# Antibody substitutions against a Pedobacter short chain dehydrogenase

The target was a short chain dehydrogenase from Pedobacter, possibly a single domain of it.

Target sequence: MENQKKTWLITGASQGIGLELVQQLLAKGFNVAATGRNLETLKSAVGVSSEQFLPLQVDLLDEKVLPWQ

Starting antibody Fv, numbered sequentially along each chain: VH: EVQLLESGGGLVQPGGSLRLSCAASGFTVDEEIMSWVRQAPGKGLEWVSAIESILGKPYYADSVKGRFTISRDNSKNTLYLQMNSLRAEDTAVYYCAKMDLDDQAFDFWGQGTLVTVSS VL: DIQMTQSPSSLSASVGDRVTITCRASQSIGGNLNWYQQKPGKAPKLLIYAADRLQSGVPSRFSGSGSGTDFTLTISSLQPEDFATYYCQQTYSSRYTFGQGTKVEIK

Backbone model:
Amino acid sequence: MENQKKTWLITGASQGIGLELVQQLLAKGFNVAATGRNLETLKSAVGVSSEQFLPLQVDLLDEKVLPWQ
Amino acid sequence: EVQLLESGGGLVQPGGSLRLSCAASGFTVDEEIMSWVRQAPGKGLEWVSAIESILGKPYYADSVKGRFTISRDNSKNTLYLQMNSLRAEDTAVYYCAKMDLDDQAFDFWGQGTLVTVSS
Amino acid sequence: DIQMTQSPSSLSASVGDRVTITCRASQSIGGNLNWYQQKPGKAPKLLIYAADRLQSGVPSRFSGSGSGTDFTLTISSLQPEDFATYYCQQTYSSRYTFGQGTKVEIK
Repeated sequence: MENQKKTWLITGASQGIGLELVQQLLAKGFNVAATGRNLETLKSAVGVSSEQFLPLQVDLLDEKVLPWQ
Repeated sequence: EVQLLESGGGLVQPGGSLRLSCAASGFTVDEEIMSWVRQAPGKGLEWVSAIESILGKPYYADSVKGRFTISRDNSKNTLYLQMNSLRAEDTAVYYCAKMDLDDQAFDFWGQGTLVTVSS
Repeated sequence: DIQMTQSPSSLSASVGDRVTITCRASQSIGGNLNWYQQKPGKAPKLLIYAADRLQSGVPSRFSGSGSGTDFTLTISSLQPEDFATYYCQQTYSSRYTFGQGTKVEIK
């Protein structure tokens, strides 16, 4: 299961603790929208190809978009 | 307005224990990455520990792992650092710092609390 | 852990001088580098994040550059209030590390 199948928006996701948080949430079965400055770097760092993972470039999210409302 | 206020520092003997508190206002401690950063007298900054926002996973520098425990109490909006088996080299000003999730940068700091470990 | 080495360890300069401080990472960290200013007896203050982004409220005489392993903080025209110690910090890993600091003294 599903630990409620919640969706999370995680910023700063290409590195550091933010990246580890994205990876852990995905491993627990959550949907995760994640942001990074470079889309390819973000995808490569997270390392998951799944419909639960939505990578977004930070320049496109200056105003913070919530993808699942 | 973001504010961080550390407390709990003092003089303690080697091998002793001390618990630091950081009262936060202007945000909730479970929304951000919260950290402790220390500075020994006359020395540079050393990151000590962090706790991440959502899952509450703790992270530690090797120098403190196994001796220090970071935690938070969301109902009191307070970050803690439990320090056990203290050593002279743990003597420092301990800062509570908030890391902006977007930039992963310490954008707000408290004024620090002094811990002195001395016989 | 990723080591961050700053140069110089200290410097003295006159008001109006252009000051350059460097920071080198022991491995590539991309652009995941912050700069902080700390004045005596005070908590550090964030100046630059993501290598080259100026924090809100920081004077435009401060700028950052670099990528990979080599980074630079520049003060274009040193002011008396810029007497401080400056630290770089990497955010590439979940185990953050700071440089050892660069002390800037005003003549």

Every structure and outcome described here was a computed prediction, and none was measured in an experiment.

Design 1. Modeling suggested that, upon light-chain Tyr92Phe, the binder retained its affinity for the target. This CDR-L3 residue hydrogen-bonded to target Gly16 from backbone to backbone, both before and after the substitution. Such a bond does not involve the side chain, which probably explained why the tyrosine hydroxyl was dispensable. The starting design remained the incumbent, meaning the best design so far.

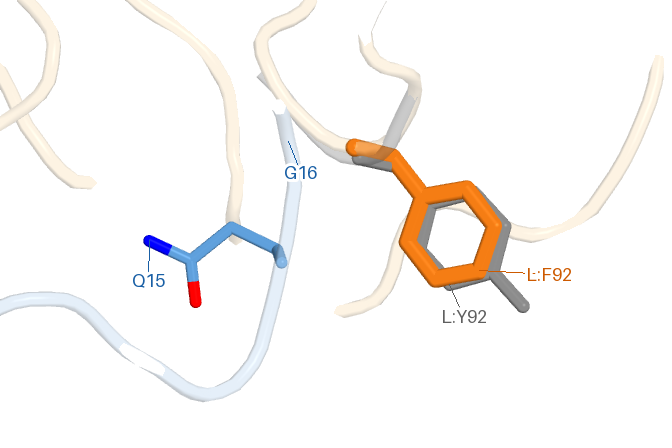
Light-chain Tyr92Phe near target Gln15 and Gly16, with the old side chain in gray, the new one in orange and the target's residues in blue. The close-ups each come from a single predicted structure, whose polar contacts are dashed; the description keeps to bonds found in a majority of the models.

Design 2. As a result of heavy-chain Ile54Thr, predicted affinity was neither gained nor lost. In CDR-H2, the isoleucine had rested against target Trp8, Leu21 and Leu25, whereas the smaller, more polar threonine met Trp8 and Ile10. Heavy-chain Leu55 also shifted toward Trp8, leaving target Gln24, Leu25 and Lys28. New hydrogen bonds, from heavy-chain Lys57 to target Gln24 and from light-chain Thr91 to target Gln15, may have offset the lost packing. The incumbent stayed.

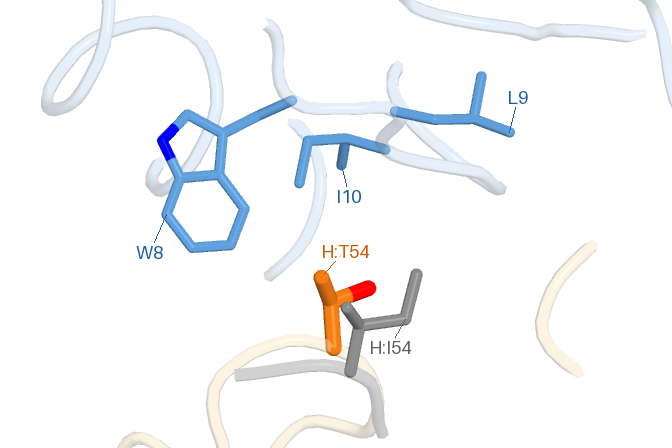
Heavy-chain Ile54Thr near target Trp8, Leu9 and Ile10, with the old binder superimposed on the new pose.

Design 3. The heavy-chain Lys57Thr variant's affinity was estimated to be higher than the incumbent's. This CDR-H2 position traded a salt bridge with target Glu20 for a hydrogen bond to Gln24 on the same helix. Heavy-chain Gln104 and light-chain Ser94 both closed in on target Gly16, although heavy-chain Ile54 lost touch with Leu25. Exposed salt bridges often contribute little, and a short threonine may have cost less to hold in place than a flexible lysine. This design became the incumbent.

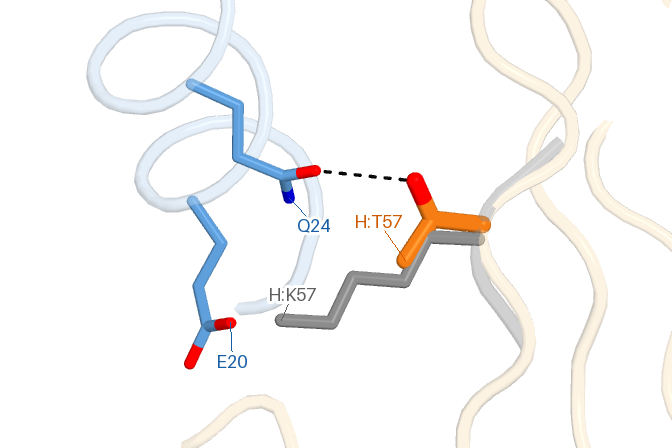
Heavy-chain Lys57Thr with target Glu20 and Gln24.

Design 4. Were the binder to take on heavy-chain Leu101Asn + Gln104Glu, the predicted result would be a loss of binding. Both positions lay in CDR-H3. Residue 101 exchanged packing against target Thr11 for a backbone hydrogen bond to it. Gln104 had bonded to the backbone of target Gly12, Gln15 and Ile17, but glutamate only touched Gly12 and bonded to Gln15. The salt bridge from heavy-chain Asp103 to target Arg37 also disappeared, as did light-chain bonds to target Gly16 and Ile17. The pair was discarded, and this design alone could not divide the blame.

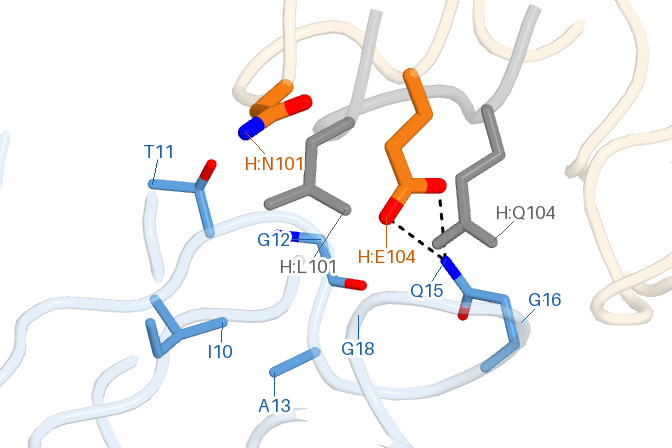
Heavy-chain Leu101Asn + Gln104Glu beside target Ile10, Thr11, Gly12, Ala13, Gln15, Gly16 and Gly18.

Design 5. For this binder, heavy-chain Leu55Gln was predicted to hinder binding. The CDR-H2 leucine had lain along the target helix, against Leu21, Gln24, Leu25 and Lys28. Glutamine merely grazed Trp8 and Leu25, and heavy-chain Tyr59 lost its hydrogen bond to target Gln24. A polar amide was probably a poor match for a surface built of leucines and the carbon stems of longer side chains. Leucine was kept.

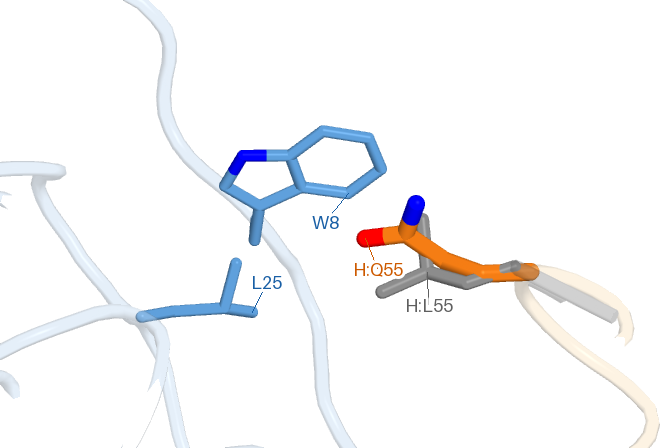
Heavy-chain Leu55Gln near target Trp8 and Leu25, with the old binder superimposed on the new pose.

Design 6. Modeling suggested that light-chain Ser93Thr left the binder's affinity about where it was. Serine and threonine alike only brushed target Gly16 from CDR-L3, so the added methyl group apparently found little to do. Neighboring light-chain Ser94 lost its contact with Gly16 at no evident cost. The incumbent was unchanged.

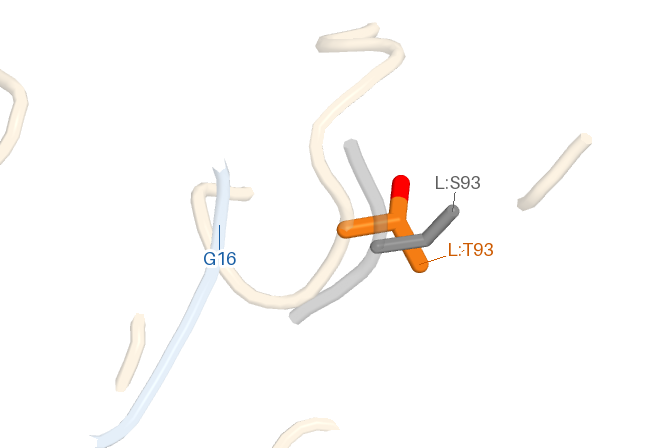
Light-chain Ser93Thr beside target Gly16.

Design 7. As a result of heavy-chain Gln104Glu alone, predicted affinity was lost. The glutamine's hydrogen bonds to the backbone of target Gly12, Gln15 and Ile17 gave way to a bond with the backbone of Gly18. Heavy-chain Asp103 again parted from target Arg37, and light-chain Thr91 from Gly16. An amide can both donate and accept hydrogen bonds, whereas a carboxylate only accepts them and is costly to strip of water. That difference plausibly explained the loss and could have sufficed in design 4. Glutamine was retained.

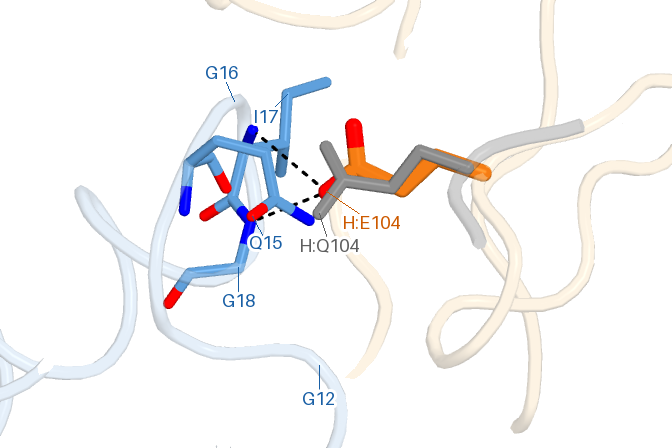
Heavy-chain Gln104Glu with target Gly12, Gln15, Gly16, Ile17 and Gly18.

Design 8. The affinity of the heavy-chain Asp102Glu + Gln104Glu variant was estimated to be lower than the incumbent's. Asp102 had only skimmed target Thr11, Gly12 and Gln15, while the longer glutamate rested against Thr11 and bonded to it through its own backbone. Glu104 bonded to the backbone of target Ile17 and Gly18, but no longer to Gly12 or Gln15. Light-chain Tyr96 lost its bond to target Ile17, and the Arg37 salt bridge broke. Closer contact at 102 did not rescue Glu104, and neither substitution was kept.

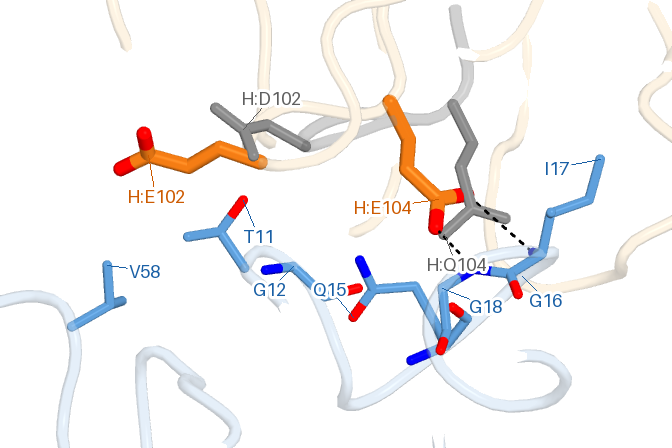
Heavy-chain Asp102Glu + Gln104Glu among target Thr11, Gly12, Gln15, Gly16, Ile17, Gly18 and Val58.

Design 9. Were the binder, now carrying heavy-chain Thr57, to take on light-chain Tyr92Phe, no change in binding would be expected. The backbone bond to target Gly16 survived as in design 1. Light-chain Arg53 gained contact with target Leu60, while heavy-chain Asp103 lost its salt bridge to Arg37. Losing that bridge was therefore unlikely to be the whole explanation for the Glu104 results. The incumbent stood.

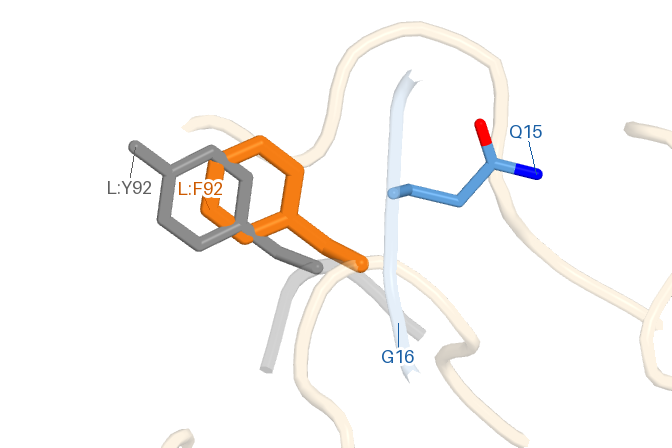
Light-chain Tyr92Phe beside target Gln15 and Gly16.

Design 10. For this binder, heavy-chain Ser53Pro + light-chain Gly30Arg was predicted to help binding. Gly30 in CDR-L1 had made no lasting contact, but arginine reached out to hydrogen-bond with the backbone of target Ser14 and lie against Thr41. Light-chain Thr91 also gained a bond to target Gln15. Neither serine nor proline at heavy-chain 53 held a steady contact, though proline may have stiffened CDR-H2. Since neither substitution was tested alone, the credit belonged to the pair, and both passed into the new incumbent.

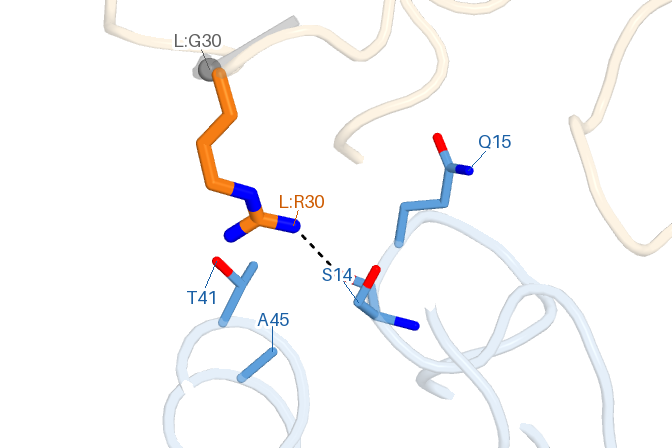
Light-chain Gly30Arg with target Ser14, Gln15, Thr41 and Ala45.

Design 11. Modeling suggested that, upon heavy-chain Ile54Val, the binder held on to its affinity. Isoleucine had contacted target Trp8 and Leu21, and valine kept both while also meeting Leu25. Together with design 2, this suggested that the position accepted several beta-branched side chains without needing the full length of isoleucine. With no clear gain, Ile54 stayed.

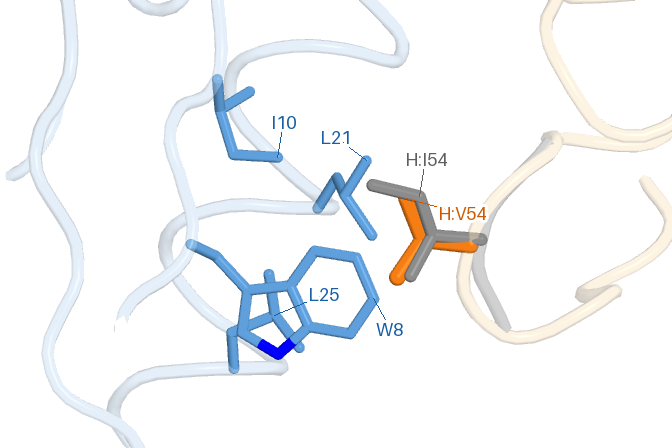
Heavy-chain Ile54Val near target Trp8, Ile10, Leu21 and Leu25.

Design 12. With heavy-chain Tyr59Phe, predicted affinity was neither gained nor lost. The CDR-H2 ring still lay against target Ile17 and Glu20, but removing its hydroxyl ended the hydrogen bond to Gln24. Light-chain Ser94 also lost its bond to target Glu20. The ring's packing thus seemed to matter more than these polar contacts. The incumbent kept its tyrosine.

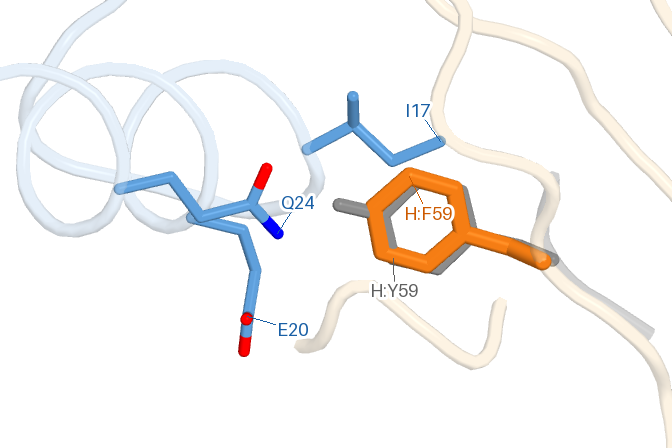
Heavy-chain Tyr59Phe with target Ile17, Glu20 and Gln24.

Design 13. The light-chain Ser94Lys variant's affinity was estimated to be close to the incumbent's. Serine had touched target Ile17 and hydrogen-bonded to Glu20, whereas lysine formed a salt bridge with Glu20 and left Ile17. Heavy-chain Glu52 moved from target Ile17 to Gln24, and heavy-chain Pro53 met Leu21. Heavy-chain Gln104 lost its packing with target Gly16, and light-chain Thr91 its bond to Gln15. The gains and losses apparently balanced, and lysine was not adopted.

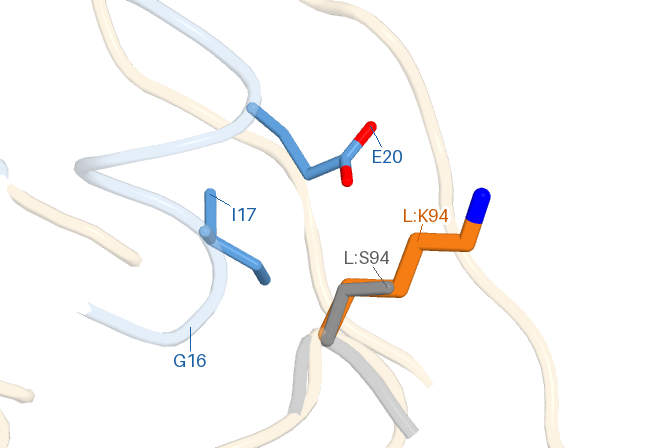
Light-chain Ser94Lys near target Gly16, Ile17 and Glu20.

Design 14. Were the binder to take on heavy-chain Tyr59Lys, weaker binding would be expected. Lysine formed a salt bridge with target Glu20, but gave up the ring's packing against Ile17 and Glu20 and the hydrogen bond to Gln24. The contacts lost elsewhere had also been lost in design 13 without net harm, and design 12 had shown the Gln24 bond to be expendable. The missing aromatic ring was therefore the likeliest cause. Tyrosine remained.

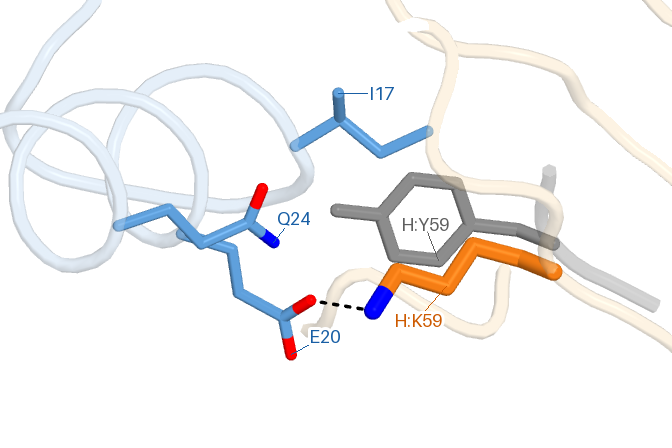
Heavy-chain Tyr59Lys with target Ile17, Glu20 and Gln24.

Design 15. For this binder, heavy-chain Leu101Phe was computed to be binding-neutral. In the incumbent, leucine made only glancing contact with target Ile10, Thr11, Gly12 and Gly18. The larger phenylalanine settled against Thr11 and Leu21, and heavy-chain Asp102 gained a hydrogen bond to target Thr11. The contacts did not explain why these additions brought no benefit. The substitution was not carried forward.

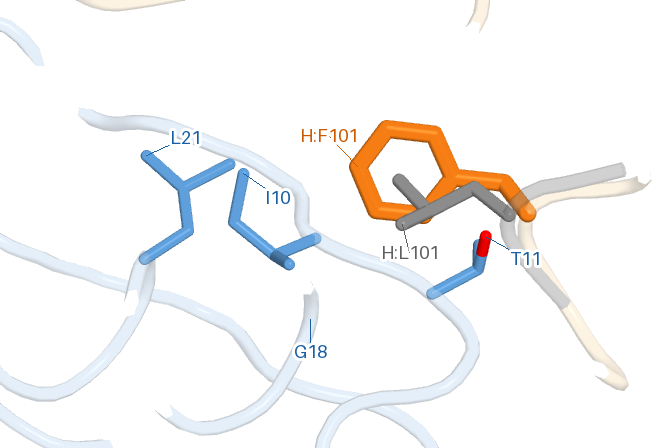
Heavy-chain Leu101Phe near target Ile10, Thr11, Gly18 and Leu21.

Design 16. Modeling suggested that, upon heavy-chain Leu101Asn, the binder gained affinity. In place of leucine's faint contacts, asparagine lay against target Trp68, near the end of the target sequence, and heavy-chain Ile33 and Ile54 joined it there. Heavy-chain Asp102 exchanged packing with target Thr11 for a hydrogen bond. That bond had also appeared in design 15 without benefit, so the enclosure of Trp68 was the more plausible source of the gain, perhaps because a small polar residue left room for the tryptophan. This design became the incumbent, showing that a substitution from an unfavorable pair, as in design 4, can merit its own test.

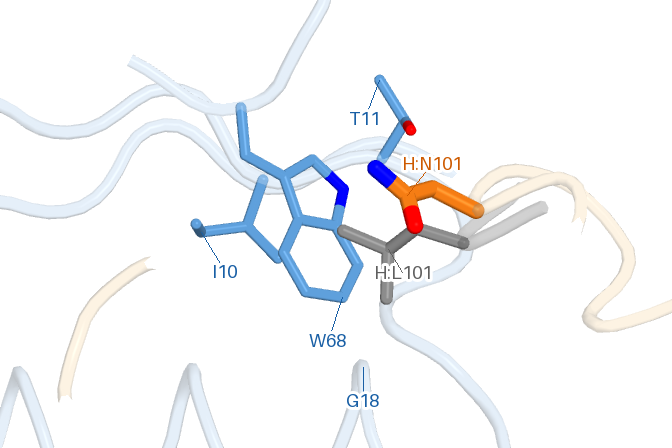
Heavy-chain Leu101Asn with target Ile10, Thr11, Gly18 and Trp68.

Design 17. As a result of heavy-chain Gln104Glu + light-chain Tyr92Phe, predicted affinity fell. Phe92 preserved the backbone bond to target Gly16. Glu104 touched target Gly12 and bonded to Gln15, but lacked the glutamine's bonds to the loop backbone. Light-chain Thr91 lost its bonds to target Gln15 and Gly16, although light-chain Arg30 gained one to Gln15. Because Tyr92Phe had been neutral alone and Gln104Glu unfavorable, the glutamate was probably responsible. Both were set aside.

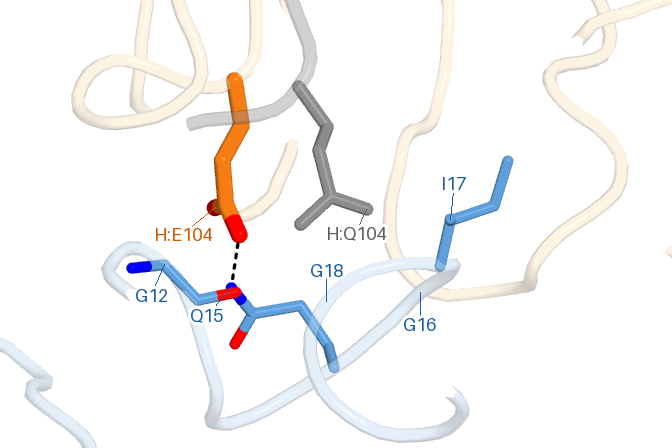
Heavy-chain Gln104Glu with target Gly12, Gln15, Gly16, Ile17 and Gly18.

Design 18. The heavy-chain Asp102Met + Gln104Glu variant's affinity was estimated to be below the incumbent's. Asp102 had bonded to target Thr11 and Gln15 and touched Val65. Methionine bonded to Thr11 through its own backbone and spread across Thr11, Val58 and Glu63. Glu104 behaved as in design 17, again with the loss of light-chain Thr91's bonds and of heavy-chain Tyr59's bond to target Gln24. The new packing did not make up for these changes, and methionine's separate effect remained unknown. The incumbent was retained.

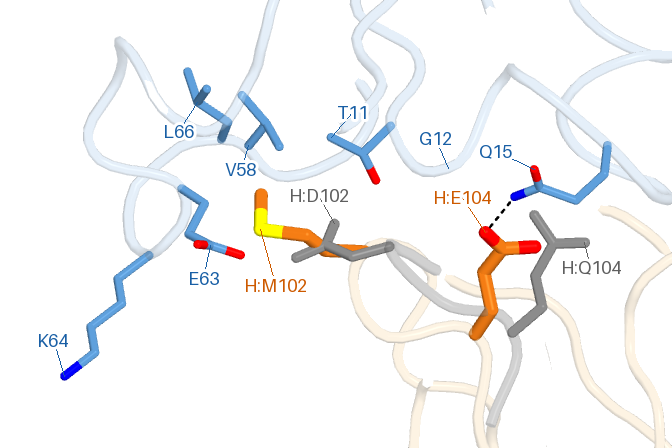
Heavy-chain Asp102Met + Gln104Glu among target Thr11, Gly12, Gln15, Val58, Glu63, Lys64 and Leu66.

The best design overall was design 16, which carried heavy-chain Ser53Pro + Lys57Thr + Leu101Asn and light-chain Gly30Arg. It was predicted to bind far better than the starting design, and its modeled interface was of moderate confidence.

Final sequence: VH: EVQLLESGGGLVQPGGSLRLSCAASGFTVDEEIMSWVRQAPGKGLEWVSAIEPILGTPYYADSVKGRFTISRDNSKNTLYLQMNSLRAEDTAVYYCAKMDNDDQAFDFWGQGTLVTVSS VL: DIQMTQSPSSLSASVGDRVTITCRASQSIRGNLNWYQQKPGKAPKLLIYAADRLQSGVPSRFSGSGSGTDFTLTISSLQPEDFATYYCQQTYSSRYTFGQGTKVEIK

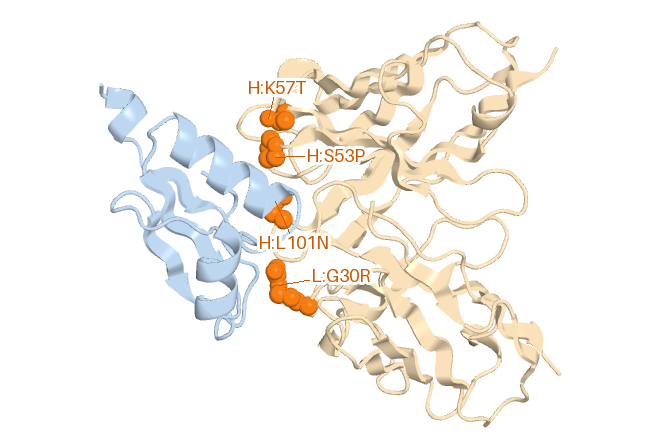
The whole final complex, with the target in pale blue, the binder in pale orange and the side chains that differ from the start as orange spheres.

The predictions favored a binder that hydrogen-bonded to the backbone of the target's glycine-rich stretch from Gly12 to Ile17. Heavy-chain 104 carried much of this network as a neutral glutamine, supported by light-chain Tyr96 and the backbone of light-chain 91 and 92. Light-chain Arg30 extended it to target Ser14, though its benefit was seen only together with heavy-chain Pro53.

Along the target helix, the predictions favored hydrophobic leucine at heavy-chain 55, an aromatic ring at 59 against target Ile17, and a short, polar threonine at 57 facing target Gln24. Heavy-chain 54 accepted isoleucine, valine or threonine beside target Trp8. At heavy-chain 101 they favored asparagine, which joined heavy-chain Ile33, Pro53 and Ile54 around target Trp68. Heavy-chain Asp100 and Asp103 paired with target Lys64 and Arg37, but neither was varied.

The substitutions to avoid, by these predictions, were glutamate at heavy-chain 104, glutamine at 55 and lysine in place of the ring at 59. Pairing a lysine with target Glu20 showed no advantage at any position examined, so the models favored close packing and neutral hydrogen bonds over a salt bridge there.